A glutamate in a loop of the target, an Lrp/AsnC family transcriptional regulator from Tateyamaria sp., meets both CDR2 and CDR3 of the starting nanobody. All structures and binding effects described here are computed, not measured.

Target: MSTCVFIQIRCRPGTTYKVAEEITLREIHSELYSTSGAYDLLMKLYVPADQDVGKFINEHLLDIDGIERSMTTMTFKVF

Starting nanobody: QVQLQESGGGLEQAGDSLRLSCAASGLITDIRPMGWFRQAPGKEREFVAYIISSGKYTYYTNSVKGRFTISRDNAKNTVYLQMNSLKPEDTAVYYCARNRYNRNIFSEEDYDYWGQGTQVTVSS

Predicted starting complex, target first:
């Protein structure tokens, strides 16, 4: 069982494509998009239900150079 | 047409170690992420471990973190599961599988080829 989350990522100016490339090389995300507005990337990610979402993201994604901040949106139901 | 064959299962005592292998054969046109799943008697098949195509990153279910290590040798088209500090709760048939594409790597539906499984039994 797994939980679907969405992560908006704000990158340092000039680093967005480098950050996206590193996320892609980790082969864990479901979808990844560049976006306009306050954030630069939108990622769809599944996390195992037996794991803390924040800890999972910290362990597997937050060492990527160029990430300034992120905002995780939890989901509860798929229609 | 890819064929996967697990080997290395057996009977062990709690605290022992065991190494499983998963050899891929047939028409192999690319190197893909691979996973290990297990199915205990009377339970659904569950995710154990996942390794990306390059082998650089790995992901584990909580119950095996720190005890199990997934690895791969792409020159041999083989994936391994090193299982240390075995517990009776690890008793299951272990399956290797090839990930179809990065969607939900923790869901068996996103794997397109499966081995026939190898039995691991851990007595207390």
């Amino acid at each position: 069982m797994s939980t679907c989350v969405f992560i908006q990522i704000r990158c340092r100016p000039g680093t967005t494509y480098k950050v996206a490339e590193e996320i892609t090389l980790r082969e864990i995300h479901s979808e990844l998009y560049s976006t306009s507005g306050a954030y630069d990337l939108l990622m769809k990610l599944y996390v195992p239900a037996d794991q803390d979402v924040g800890k999972f993201i910290n362990e597997h994604l937050l060492d990527i150079d160029g990430i300034e901040r992120s905002m995780t949106t939890m989901t509860f139901k798929v229609f | 047409q890819v064929q996967l064959q697990e080997s290395g299962g057996g009977l062990e005592q709690a605290g022992d170690s065991l190494r499983l292998s998963c050899a891929a054969s047939g028409l192999i046109t690319d190197i893909r992420p691979m996973g290990w799943f297990r199915q205990a008697p009377g339970k659904e098949r569950e995710f154990v471990a996942y390794i990306i195509s390059s082998g650089k990153y790995t992901y584990y279910t909580n119950s095996v973190k720190g005890r199990f290590t997934i690895s791969r040798d792409n020159a041999k088209n083989t994936v391994y599961l090193q299982m240390n500090s075995l517990k009776p709760e690890d008793t299951a048939v272990y399956y290797c599988a090839r990930n179809r594409y990065n969607r939900n790597i923790f869901s068996e539906e996103d794997y397109d080829y499966w081995g026939q499984g190898t039995q691991v039994t851990v007595s207390s």

Numbering is sequential along each chain, not by an antibody scheme. Every edit is to the binder, and each variant is compared with the working design, the best so far.

## Variant 1: S53N

Binder S53, in CDR2, hydrogen-bonds to target E27 through both backbone and side chain. What happens to binding with S53N?

Prediction: It likely goes down. Asparagine only grazes E27, and both bonds disappear, perhaps because it is too long for serine's place.

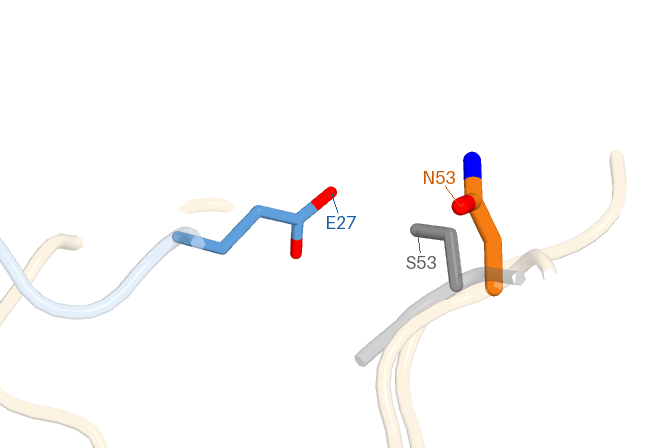
S53N beside target E27, with the old side chain gray, the new orange and the target blue. The close-ups each come from a single predicted structure, whose polar contacts are dashed; the text counts only contacts that most of the models share.

## Variant 2: Y59N

Binder Y59, in CDR2, hydrogen-bonds to the target's R26 backbone and rests against I28, F56 and H60. Does Y59N diminish binding?

Prediction: Yes, greatly. No reliable complex emerges. A small amide probably cannot replace the ring's hydrophobic packing.

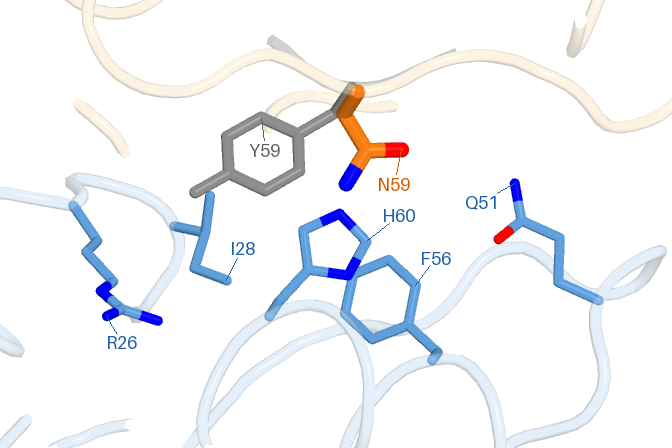
Y59N with target R26, I28, F56 and H60.

## Variant 3: P33I and R103G

Binder P33 (CDR1) brushes target E27, while R103 (CDR3) brushes target S30 and Y46. Is P33I with R103G deleterious to binding?

Prediction: Yes, deleterious. I33 leans on target E27, but binder Y50 and Y59 lose their bonds to the target backbone. Either edit could loosen its loop.

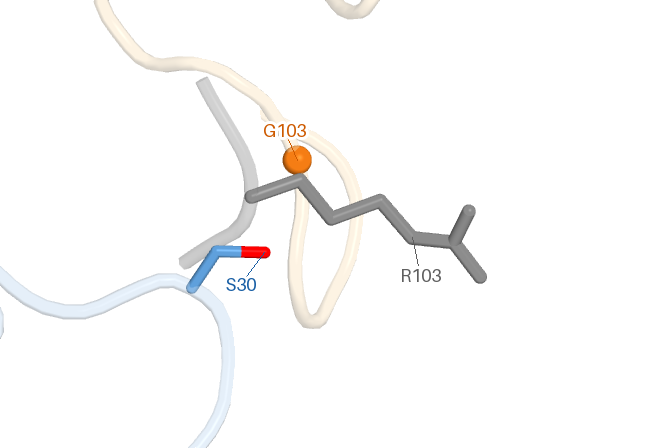
R103G near target S30.

## Variant 4: I52K and Y59I

Binder I52, in CDR2, lies against target E27, and Y59 spans target R26, I28, F56 and H60. Does binding rise after I52K and Y59I?

Prediction: No, it falls steeply. The binder cannot be placed with confidence. Losing the tyrosine may suffice, though lysine could contribute.

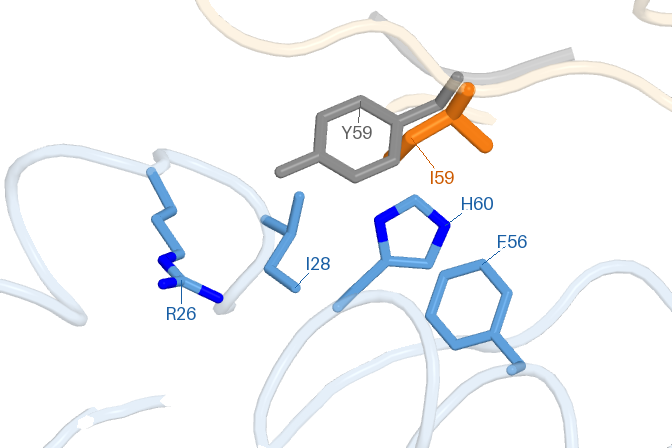
Y59I with target R26, I28, F56 and H60.

## Variant 5: Y59E

Y59E puts a carboxylate where the binder's ring meets target I28, F56 and H60. What happens to binding?

Prediction: It likely goes far down. No dependable binding mode is found, plausibly because burying a charge in this largely nonpolar patch is costly.

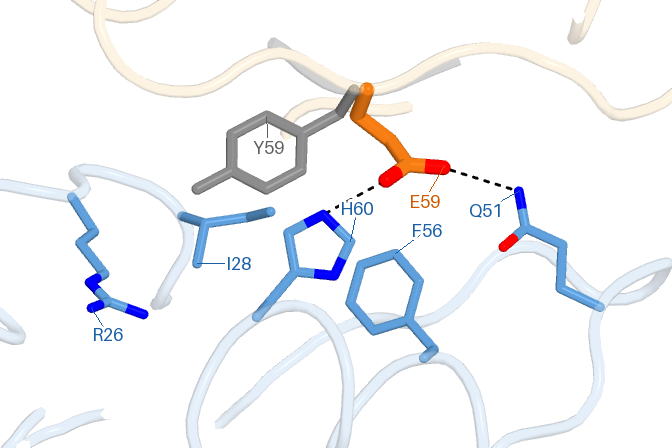
Y59E with target R26, I28, F56 and H60.

## Variant 6: I52S and F106L

Binder I52 touches target E27, and F106, in CDR3, nestles among target S2, Y46, P48 and F56. Do I52S and F106L diminish binding?

Prediction: Yes, severely. Serine merely skims the target, while leucine reaches only target V47 and P48. Both edits shed packing, so either could be responsible.

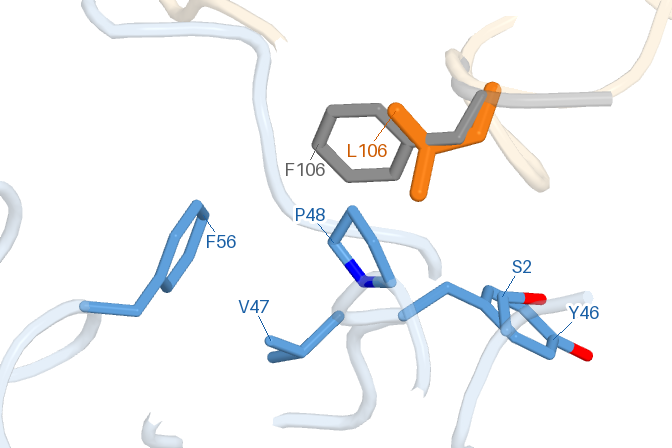
F106L among target S2, Y46, V47, P48 and F56.

## Variant 7: I52T

I52T shortens the branched binder side chain beside target E27 and adds a hydroxyl. Is it deleterious to binding?

Prediction: No; it is advantageous, and joins the working design. Threonine contacts both target R26 and E27, and binder Y57 now reaches target L25. A compact, polar residue may better suit these charged neighbours.

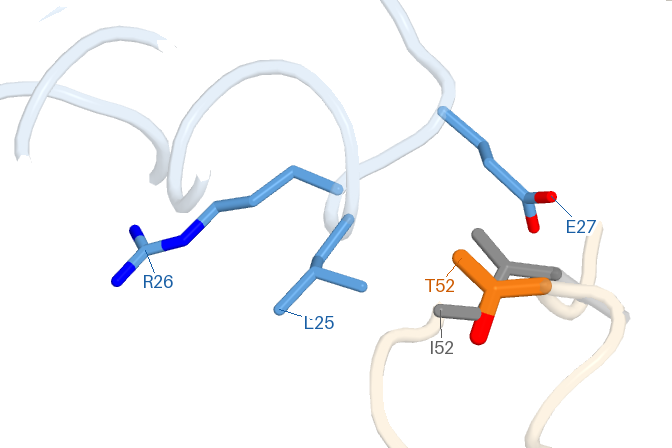
I52T beside target L25, R26 and E27.

## Variant 8: Y101R and N102Y

In the working design's CDR3, Y101 has no lasting target contact, and N102 just brushes target H29 and S30. Does binding rise after Y101R and N102Y?

Prediction: Yes, it rises, and both edits are kept. R101 forms a salt bridge with target E27. Y102 hydrogen-bonds to the target's T24 backbone and covers E27 and H29. Charge pairing and added surface may both help.

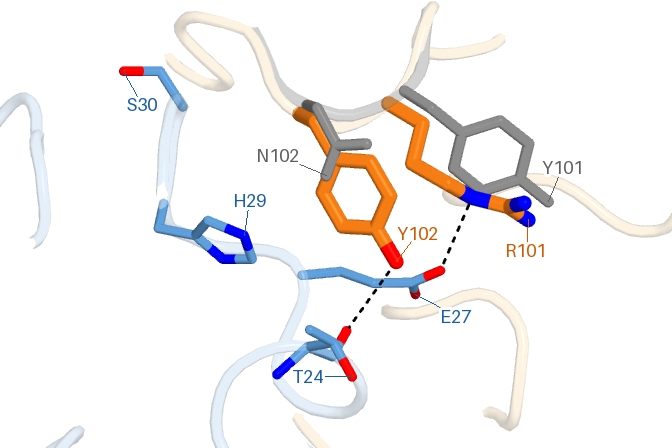
Y101R and N102Y with target T24, E27, H29 and S30.

## Variant 9: S53N and Y57H

Binder S53 hydrogen-bonds to target E27. Y57, also in CDR2, hydrogen-bonds to target E22 and lies along L25 and R26. What happens to binding with S53N and Y57H?

Prediction: It likely goes down sharply. N53 keeps the E27 bonds this time, but the shorter H57 retains only target R26. Since S53N is unfavorable alone, histidine cannot take all the blame.

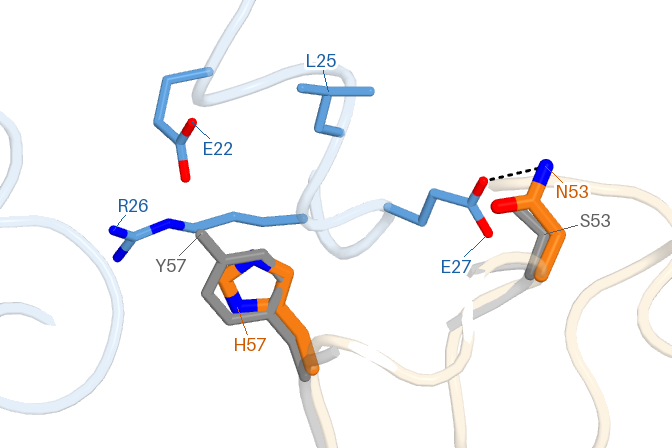
S53N and Y57H with target E22, L25, R26 and E27.

## Variant 10: Y50N and Y57R

Binder Y50, in CDR2, hydrogen-bonds to the target's E27 backbone, while Y57 engages target E22, L25 and R26. Do Y50N and Y57R diminish binding?

Prediction: No, it is about the same, and the working design is unchanged. N50 has no stable contact, and R57 sits against the like-charged target R26. The contacts do not explain this tolerance.

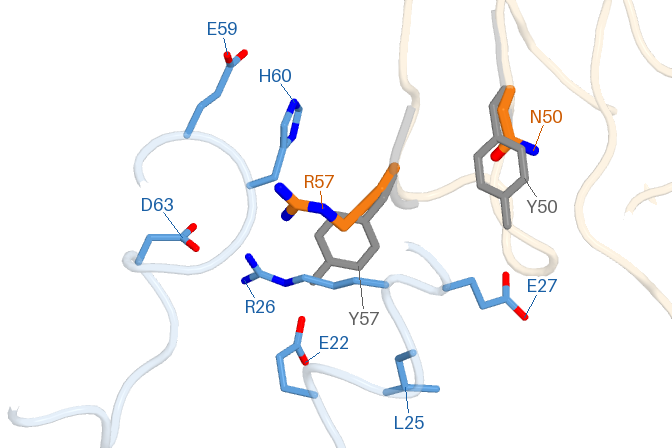
Y50N and Y57R with target E22, R26, E27, E59 and D63.

## Variant 11: N104D

Binder N104, in CDR3, hydrogen-bonds to target S2 and rests on Y46. Is N104D deleterious to binding?

Prediction: Yes, deleterious. Aspartate keeps both contacts, but others lapse, including binder F106 against target Y46. With shape nearly unchanged, the added charge is the likely cause.

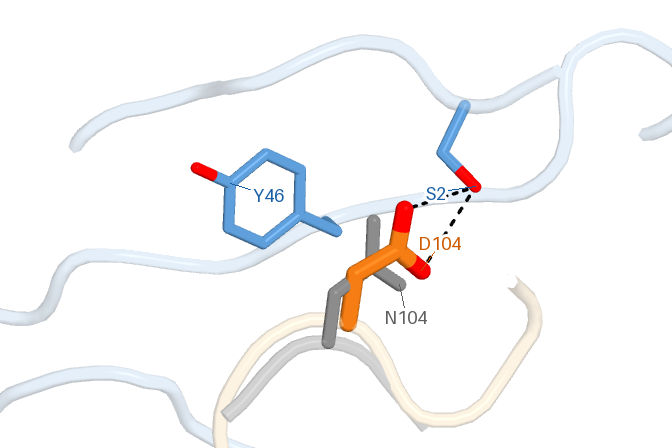
N104D beside target S2 and Y46.

## Variant 12: N104M

N104M replaces the binder amide touching target S2 and Y46 with a longer, nonpolar chain. Does binding rise?

Prediction: No, it falls markedly. Methionine keeps Y46 but loses the S2 bond, and binder Y102 loses its hold on target T24, E27 and H29. The asparagine may help position CDR3.

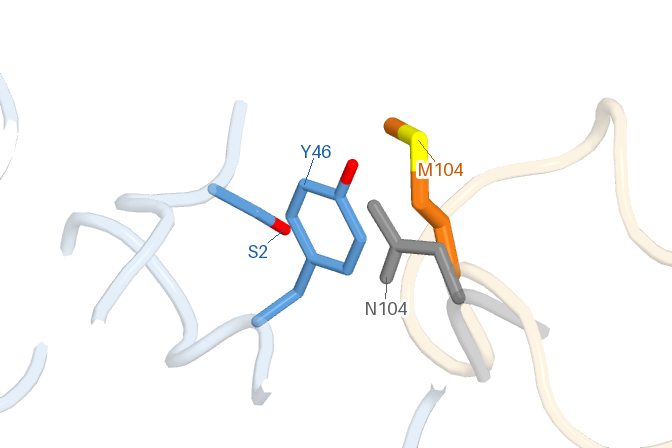
N104M beside target S2 and Y46.

## Variant 13: Y57I and Y102N

Binder Y57 contacts target E22, L25 and R26, and Y102 contacts target T24, E27 and H29. What happens to binding with Y57I and Y102N?

Prediction: It likely drops a long way. I57 holds only target R26, and N102 scarcely reaches target H29 and S30. Losing either ring could contribute.

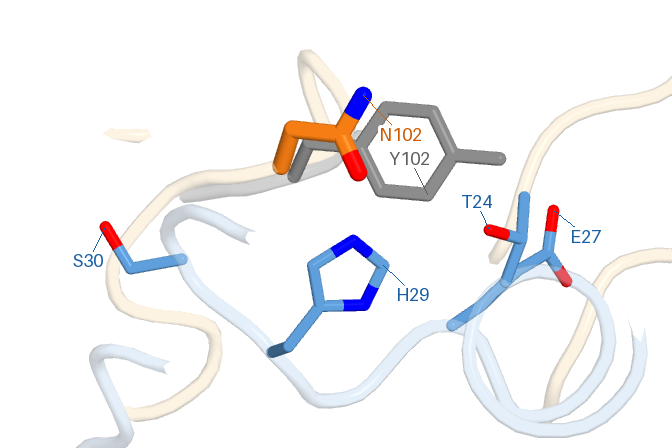
Y102N with target T24, E27, H29 and S30.

## Variant 14: Y102F and I105P

Binder Y102 hydrogen-bonds to the target's T24 backbone, and I105, also in CDR3, touches target I28. Do Y102F and I105P diminish binding?

Prediction: No; it is enhanced, and both edits carry forward. F102 lies against target T24, E27 and H29 without the bond, and P105 still meets target I28. The hydroxyl seems dispensable and proline may steady the loop, but neither edit is tested alone.

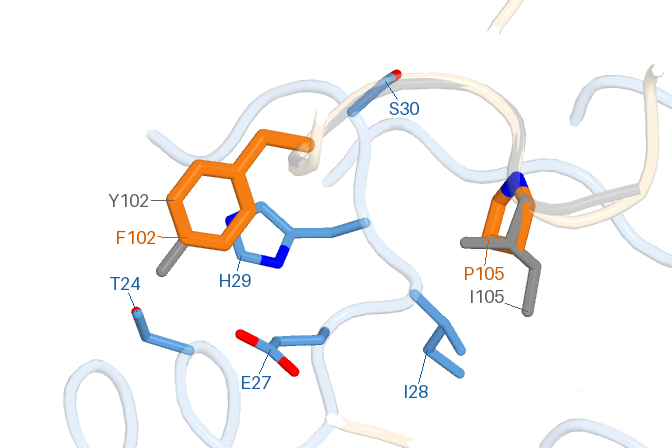
Y102F and I105P with target T24, E27, I28 and H29.

## Variant 15: Y50S and F102I

Binder Y50 bonds to the target's E27 backbone, and F102 covers target T24, E27 and H29. Is Y50S with F102I deleterious to binding?

Prediction: Yes, highly deleterious. S50 makes no lasting contact, and I102 only grazes target S30. Because variant 10 tolerates losing Y50, suspicion leans toward F102I, without proof.

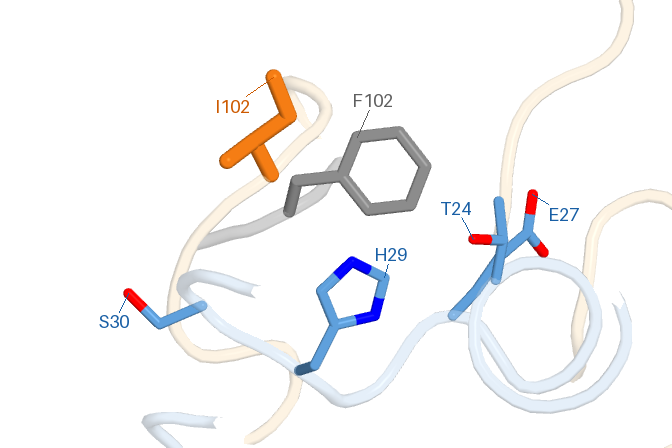
F102I with target T24, E27, H29 and S30.

## Variant 16: F102P

F102P swaps the binder's aromatic ring over target T24, E27 and H29 for proline. Does binding rise?

Prediction: No, it falls. Proline barely reaches target S30, and binder R101 loses its salt bridge to target E27. Lost packing and a reshaped backbone are both plausible causes.

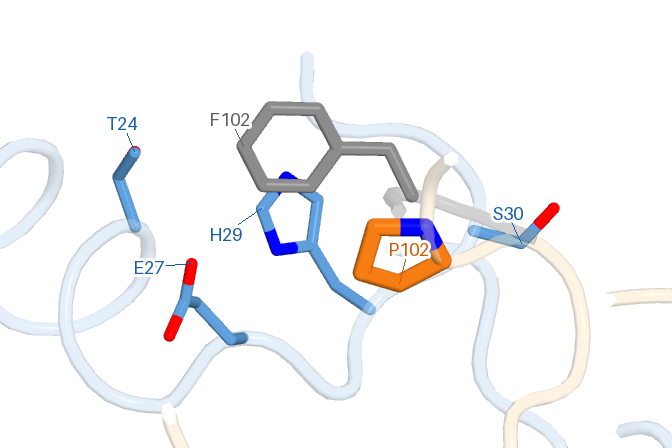
F102P with target T24, E27, H29 and S30.

## Variant 17: T52M

Binder T52 sits against target R26 and E27. What happens to binding with T52M?

Prediction: It likely goes down steeply. Methionine keeps both contacts and adds target L25, which binder Y57 loses. The longer chain may crowd its neighbour, so touching more need not mean fitting better.

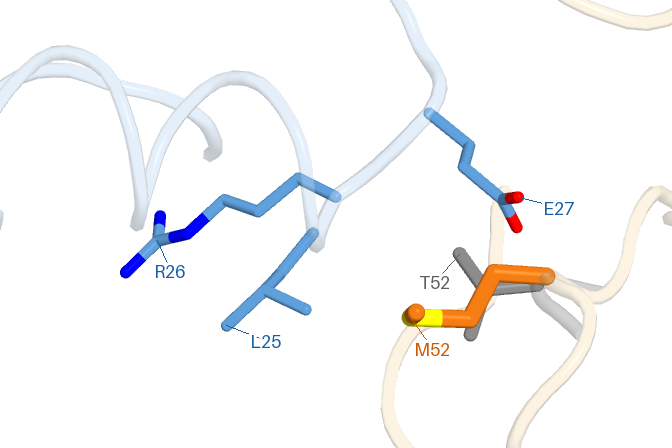
T52M beside target L25, R26 and E27.

## What this target wants

The best design overall carries I52T, Y101R, N102F and I105P. It is predicted to bind far better than the start, with a confidently modelled interface.

Final nanobody: QVQLQESGGGLEQAGDSLRLSCAASGLITDIRPMGWFRQAPGKEREFVAYITSSGKYTYYTNSVKGRFTISRDNAKNTVYLQMNSLKPEDTAVYYCARNRRFRNPFSEEDYDYWGQGTQVTVSS

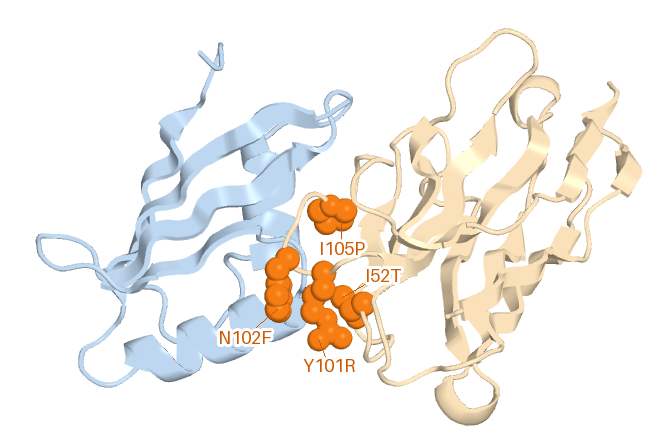
The final complex, target pale blue and binder pale orange, with changed side chains as orange spheres.

The predictions favor surrounding target E27 with a compact threonine at binder position 52, a hydrogen-bonding serine at 53, and arginine at 101 together with an aromatic ring at 102. They strongly favor tyrosine at 59, against target I28, F56 and H60, and prefer a neutral amide at 104, beside target S2 and Y46.

Support for binder P105 and F106 comes only from paired edits. Binder Y50 and Y57 make hydrogen bonds, yet one joint replacement is tolerated. Framework residues Y60, T61, N62 and K65 engage target D50 and Q51 but remain untested.

The predictions argue against long side chains at binder position 52, asparagine at 53, an acid or methionine at 104, and removing the aromatic ring at 59 or 102.